The starting design was an antibody Fv modelled against a bacterial DUF2203 family protein, with its heavy chain (HC) at the centre of the interface and its light chain (LC) alongside. All structures and binding effects described here were computed, and none was measured.

Target: MSDFQEKKYSIKEAEALIPGLKKDFEEIVELKKKLDDIGFDIVYGTFREGCSPNGTGSLPQDFLDFCGIIENNFHKVGILLRSLDEGIVDFPAKRGKDDVFITWIYPESKINYWYFPEEGYQEKKSIVDF

Starting design, numbered sequentially along each chain: VH: EVQLVQSGAEVKKPGSSVKVSCKASGYLFTVYAINWVRQAPGQGLEWMGEINPYSDETFYAQKFQGRVTITADKSTSTAYMELSSLRSEDTAVYYCARAFIFVRELSALSYWGQGTTVTVSS VL: DIQMTQSPSSLSASVGDRVTITCRISENVDDFLAWYQQKPGKAPKLLIYAADKLADGVPSRFSGSGSGTDFTLTISSLQPEDFATYYCQHNSLFPYTFGQGTKLEIK

Co-folded model of the target and the binder:
């Protein structure tokens, strides 16, 4: 059961993207840090109290850039960014007839894990068994 | 300044349909998914479904599959939930709420509309 | 659908008490678990997201812990404004679900 239906990756296809995604992830983390520094809360999409409330609904450019990178380089190509803190990136894939995720964990150079969506990431399996 | 303003209370007869609106303001409408959650009198919260307003992709709870339709109009920053074939047990407060789309770890329901009471009575 | 069971279903406590509410989930949801507070006649309010992250503006007496299938919301020193109903909710895999709620009442 995939969040982004119809787009499936082979291990080789996903690994070909890793150098670019690594760069994108580092930029996303940098932007997240800048947003944290100015008191902008991504969950709420607003500034924290006392941190530069302009009262107009204007959004910081760093937030727009953050969203744009994820939208264009992850979301639009069917790649799921699960966790910034742990660097978890999922690719929808097939294992035989089963819909699964194959998982890249920043900053690894290869895809080392896969899992059934219904079992959760914590139950990830070695790619050797794929 | 973020606001989710829902349409007013409705009284409906069994077998009819209701369409509740949720007008968003104060944020980028397309970067936060709109969720619909209902609460029958004296009962808990029940998730109904979600729409990604950028892609129009929707997800529904199985209980409502076939009866609920969630839509979004980017031009008016408004989401809609339509529930058909109404029954008395559909009497509830219906909430819209939003969650950040792009990072699952950050996708909790951060803002909620004021709720829309729908009463289904014969 | 993933089933979520809160314990207890209701609880009476006094101002100053430490309160613990648990959420048990039928499948592993990793850390994709949120807690909400709801007062009568009001929409729910986000307290905790990603299992243990405190939402902005929420008092530090609230904390979350756990992962996988067992999660806990703790209020370290109960205040008068904390008497409400509390819900857990997972956002791991569609469809999302809520726990049945825990009503926290003044003793």

CDR-H3 lay across the target's I42–G45 loop, the helical face from F63 to H75 and the L81–S83 strand, with which HC R104 and E105 formed backbone hydrogen bonds. CDR-H1 and CDR-H2 also met the helix, while the LC reached the loop, the strand and the target's P117–Q122 segment.

## HC Y54V + HC S110K

The prediction for HC Y54V + HC S110K was a large impairment. HC Y54 had hydrogen-bonded to target E71 and K76, whereas the short, nonpolar valine made no lasting contact. HC K110 still lay against target V43 and Y44 but lacked the serine's hydrogen bond to the V43 backbone. Either loss could have mattered, and the starting design remained the incumbent.

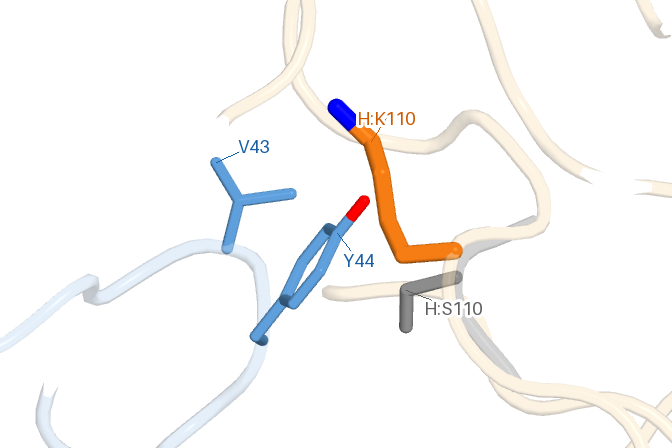
HC S110K beside target V43 and Y44, with the old side chain gray, the new one orange and target residues blue. The close-ups each come from a single predicted structure, whose polar contacts are dashed; only those that persist from model to model count as bonds in the text.

## HC F100S

Variant HC F100S behaved in the model as a severely compromised binder. The phenylalanine had sat among target I42, F63, F66 and C67, bridging loop and helix, and serine kept none of these contacts. Vacating that hydrophobic patch probably cost far more than a new salt bridge between LC D30 and target R82 could repay.

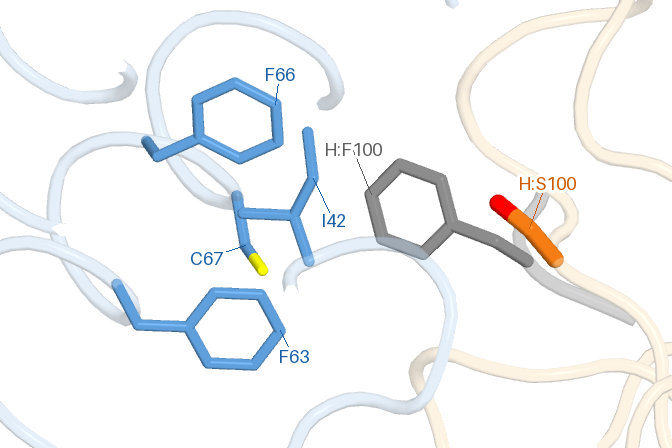
HC F100S with target I42, F63, F66 and C67.

## HC L106W + LC D30T

Versus the incumbent, HC L106W + LC D30T was predicted to bind far more weakly. Tryptophan kept the leucine's contacts with target I42 and V43 and added K32, F66 and L84, perhaps crowding the site. LC T30 hydrogen-bonded to target Q122 but gave up the aspartate's hold on G120 and the backbone of Y121 and Q122. The two effects could not be separated.

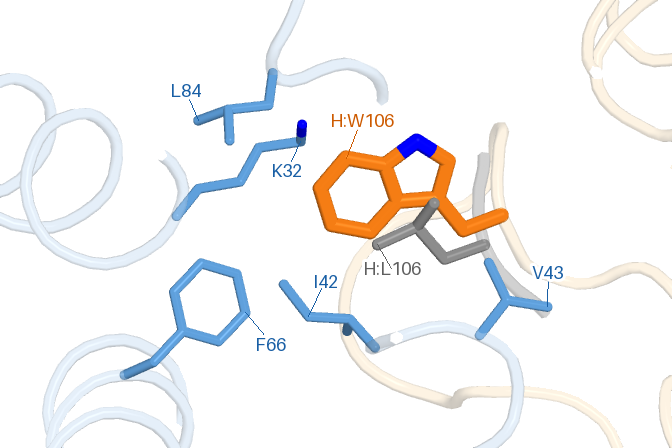
HC L106W among target K32, I42, V43, F66 and L84.

## HC S55D + LC A55G

Incorporating HC S55D + LC A55G raised the predicted affinity, and this variant became the incumbent. HC D55 grazed target H75, where serine had made no stable contact. LC G55 lost most of the alanine's contact with target Y44, but LC L46 now met that tyrosine and LC D56 gained a backbone hydrogen bond to it. Removing the methyl may have let Y44 settle against these neighbours, though neither substitution was tested alone.

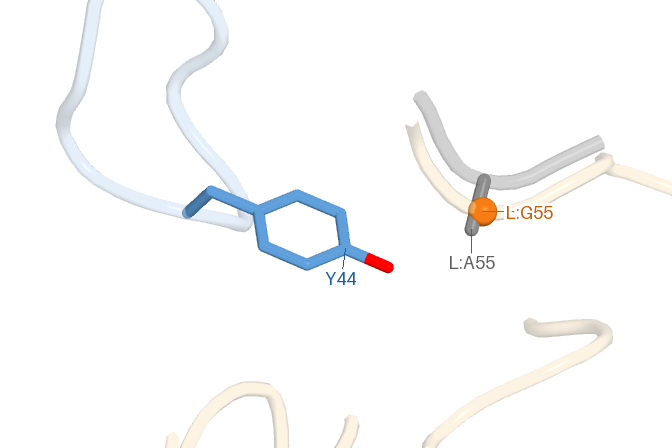
LC A55G next to target Y44.

## HC Y54K + LC F32Q

The computed effect of HC Y54K + LC F32Q was unfavorable. Lysine formed a salt bridge with target E71 but dropped the tyrosine's contact with K76, and glutamine replaced aromatic packing against target R82 with a hydrogen bond. Meanwhile HC R104 and E105 lost their backbone pairing with target L81 and R82, which plausibly outweighed the new polar contacts.

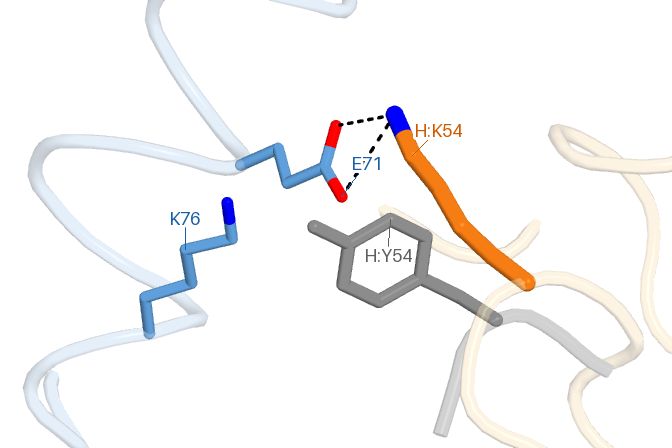
HC Y54K with target E71 and K76.

## HC F102G

HC F102G came out as a probable wash in predicted binding and was not kept. The ring had rested against target C67, I70, E71 and H75, while glycine only brushed I70 and L81. HC F100 picked up target I70, which may have compensated in part. Apparently the ring gave little net benefit despite its broad footprint.

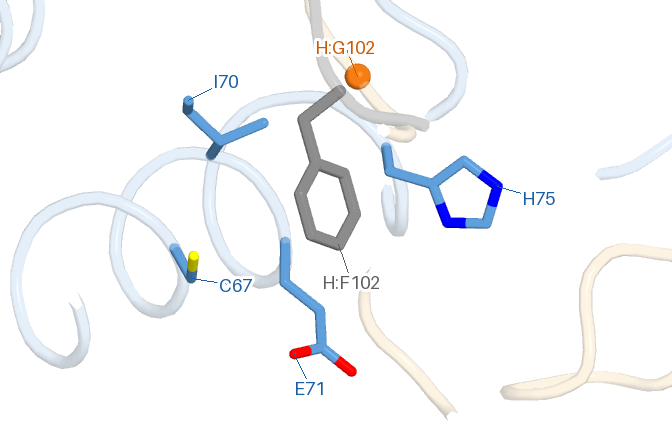
HC F102G against target C67, I70, E71 and H75.

## LC Y49K

Variant LC Y49K was modelled as a much poorer binder. Both side chains at this framework position touched target V43, so the local contacts explained little. Further off, HC Y32, F100 and V103 lost target F63, C67 and L81, respectively. The tyrosine may have helped seat the HC loops in a way that a flexible, charged lysine could not.

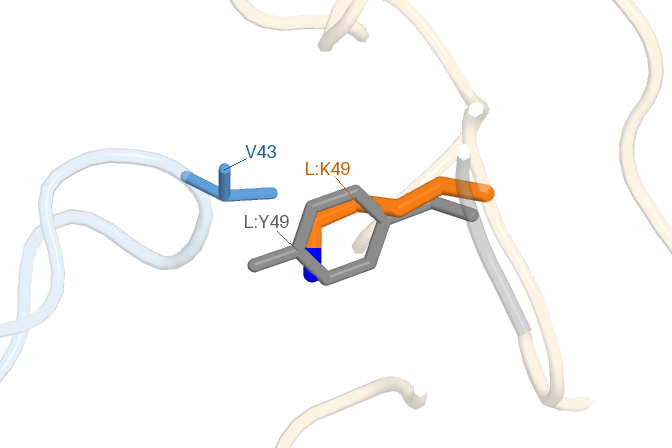
LC Y49K beside target V43.

## HC Y32K + HC N52F

Against the incumbent, HC Y32K + HC N52F was by far the weaker predicted binder. HC Y32 had hydrogen-bonded to the backbone of target I42 and G45 and leaned on F63, whereas HC N52 had only skimmed target H75. The variant could not be placed reliably, so its contacts were unknown. Losing the tyrosine was a plausible cause, but the added bulk at HC 52 could also have contributed.

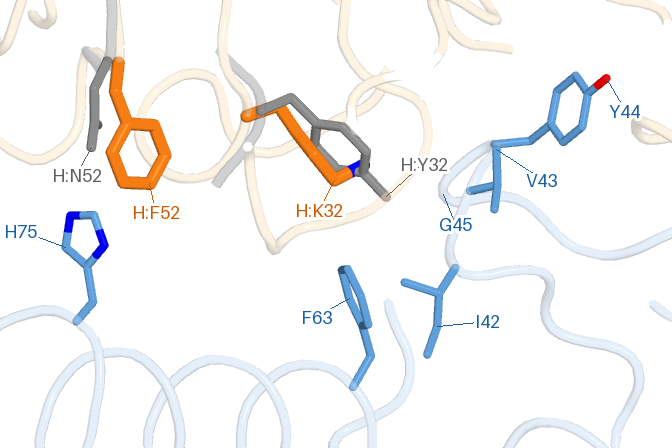
HC Y32K + HC N52F laid onto the earlier design's pose, with target I42, V43, Y44, G45, F63 and H75.

## HC Y111P

Introducing HC Y111P reduced the computed affinity. The tyrosine's contact with target Y44 disappeared, and neighbouring HC S110 lost both its packing and its hydrogen bond with target V43. Proline restricts the backbone and may have distorted the base of CDR-H3.

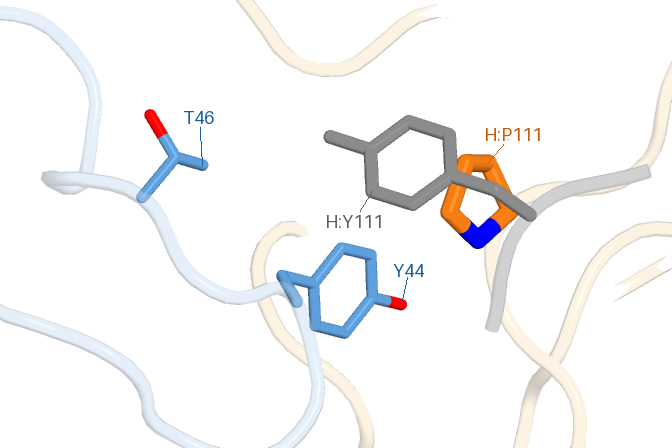
HC Y111P near target Y44 and T46.

## HC F59T

The predicted effect of HC F59T was neutral, and the incumbent stood. Phenylalanine had made no persistent contact, and threonine only just reached target M1 and S2. This position seemed too peripheral for the exchange to matter.

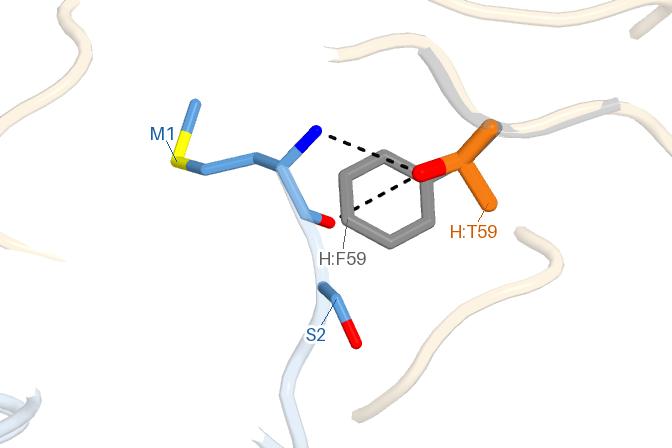
HC F59T near target M1 and S2.

## HC V103F

For HC V103F, the model gave a large impairment. Valine had fitted against target L81 and L84, and phenylalanine extended to F66, I70 and S83 as well. However, HC E105 lost its backbone pairing with target R82, and LC D30 and L46 lost packing against target Q122 and Y44, respectively. The larger ring probably acted as a wedge between helix and strand, unseating the binder elsewhere.

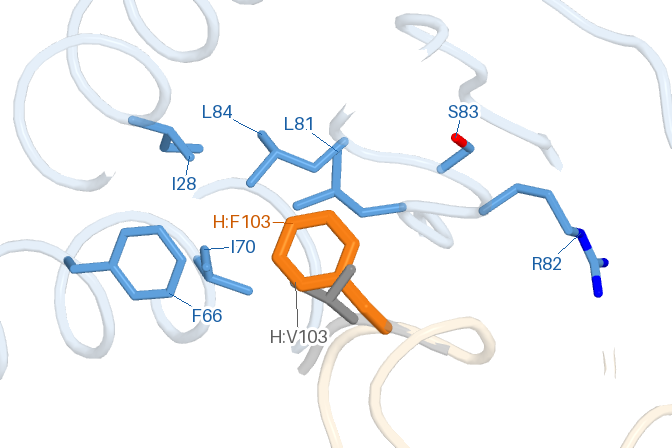
HC V103F among target I28, F66, I70 and L81–L84.

## HC L106G + HC S110D

Variant HC L106G + HC S110D behaved as a badly compromised binder in the prediction, which yielded no trustworthy placement. Glycine removed the side chain that had covered target I42 and V43. Aspartate put a charge where serine had hydrogen-bonded to the V43 backbone, and its carboxylate could not donate such a bond. Either change might have undone the grip on this loop.

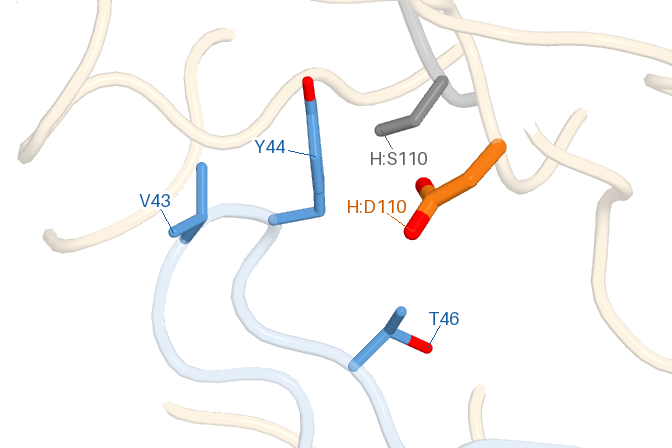
HC S110D with target V43, Y44 and T46.

## HC S110N

Compared with the incumbent, HC S110N was predicted to be the stronger binder, and it was carried forward. Asparagine kept the hydrogen bond to the target V43 backbone and the contact with Y44, but no longer packed against V43. HC Y32 now did, bonding to the backbone of target V43 and Y44 in place of I42, although it and HC F100 both lost target F63. The neutral amide apparently allowed a better hydrogen-bond network along the loop.

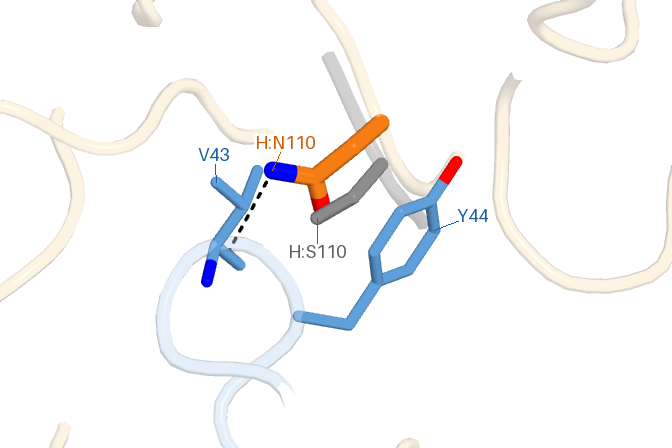
HC S110N beside target V43 and Y44.

## LC S92Y

Adding LC S92Y lowered the expected affinity. Serine had stayed clear of the target, while tyrosine lay against target P117 and hydrogen-bonded to its backbone. LC L93 lost target E118, HC Y32 switched a backbone bond from target Y44 back to I42, and HC F100 gained target F63 and F66. These mixed changes gave no clear explanation, though the ring may have partly reversed the preceding rearrangement.

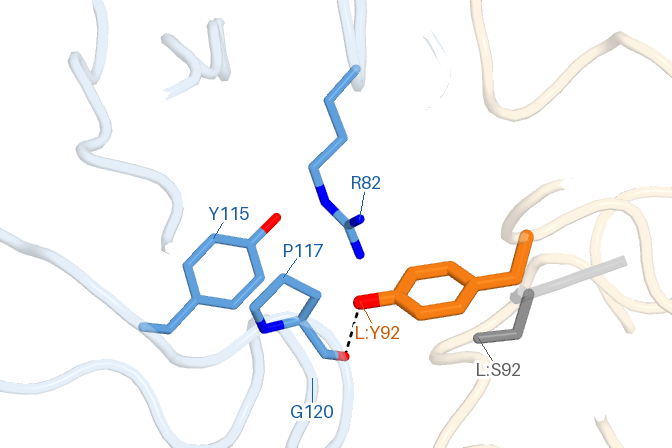
LC S92Y with target R82, Y115, P117 and G120.

## HC F102L

The modelled effect of HC F102L was favorable, and the substitution was kept. In the incumbent, the phenylalanine by now touched only target C67 and I70, and leucine touched the same residues, so the contacts did not explain the gain. Given the neutral result with glycine, leucine may have supplied useful hydrophobic packing without the cost of accommodating a rigid ring.

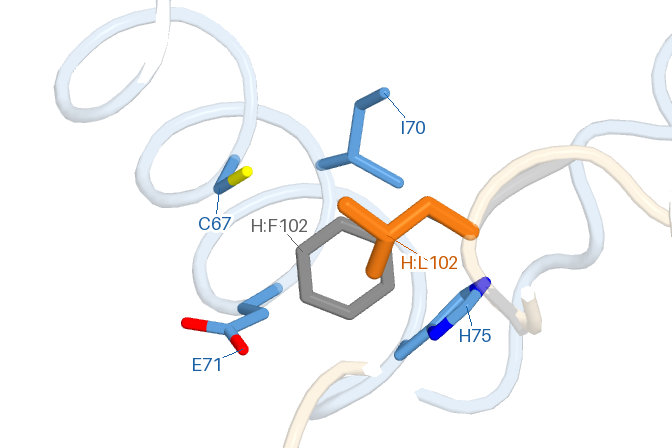
HC F102L against target C67, I70, E71 and H75.

## The final design and the target's preferences

The best design combined HC S55D + HC F102L + HC S110N + LC A55G and was predicted to bind far better than the start, with a confidently modelled interface.

Final design: VH: EVQLVQSGAEVKKPGSSVKVSCKASGYLFTVYAINWVRQAPGQGLEWMGEINPYDDETFYAQKFQGRVTITADKSTSTAYMELSSLRSEDTAVYYCARAFILVRELSALNYWGQGTTVTVSS VL: DIQMTQSPSSLSASVGDRVTITCRISENVDDFLAWYQQKPGKAPKLLIYAADKLGDGVPSRFSGSGSGTDFTLTISSLQPEDFATYYCQHNSLFPYTFGQGTKLEIK

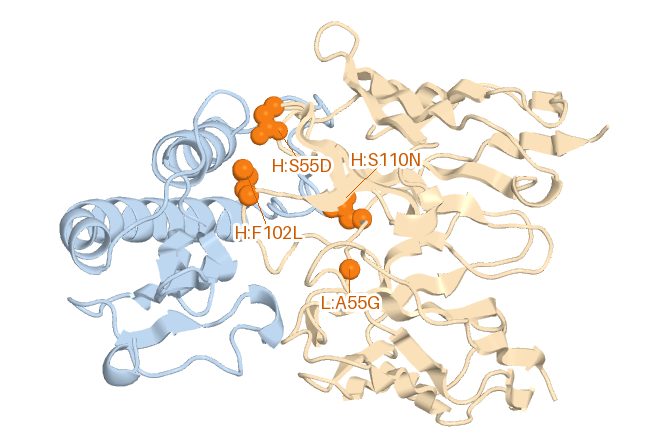
The final complex, with the target pale blue, the binder pale orange and the side chains changed from the start as orange spheres.

The predictions favored a binder that held the target's I42–G45 loop through hydrogen bonds to its backbone and hydrophobic cover. That meant asparagine at HC 110, with aromatic residues retained at HC 100, HC 111 and LC 49. HC Y32 and L106 also served this loop, while HC Y54 met the helix and LC D30 held target G120–Q122. Keeping these looked preferable, though the evidence came only from paired substitutions, as did the support for HC D55 and LC G55.

Between helix and strand, the models preferred moderate aliphatic side chains, leucine at HC 102 and valine at HC 103, with HC R104 and E105 still paired to the backbone of target L81 and R82. They disfavored proline at HC 111, variants bringing new charge beside target V43, and variants with added aromatic bulk at HC 103, HC 106 or LC 92. Each of those larger rings touched more of the target while existing contacts were lost and predicted binding fell.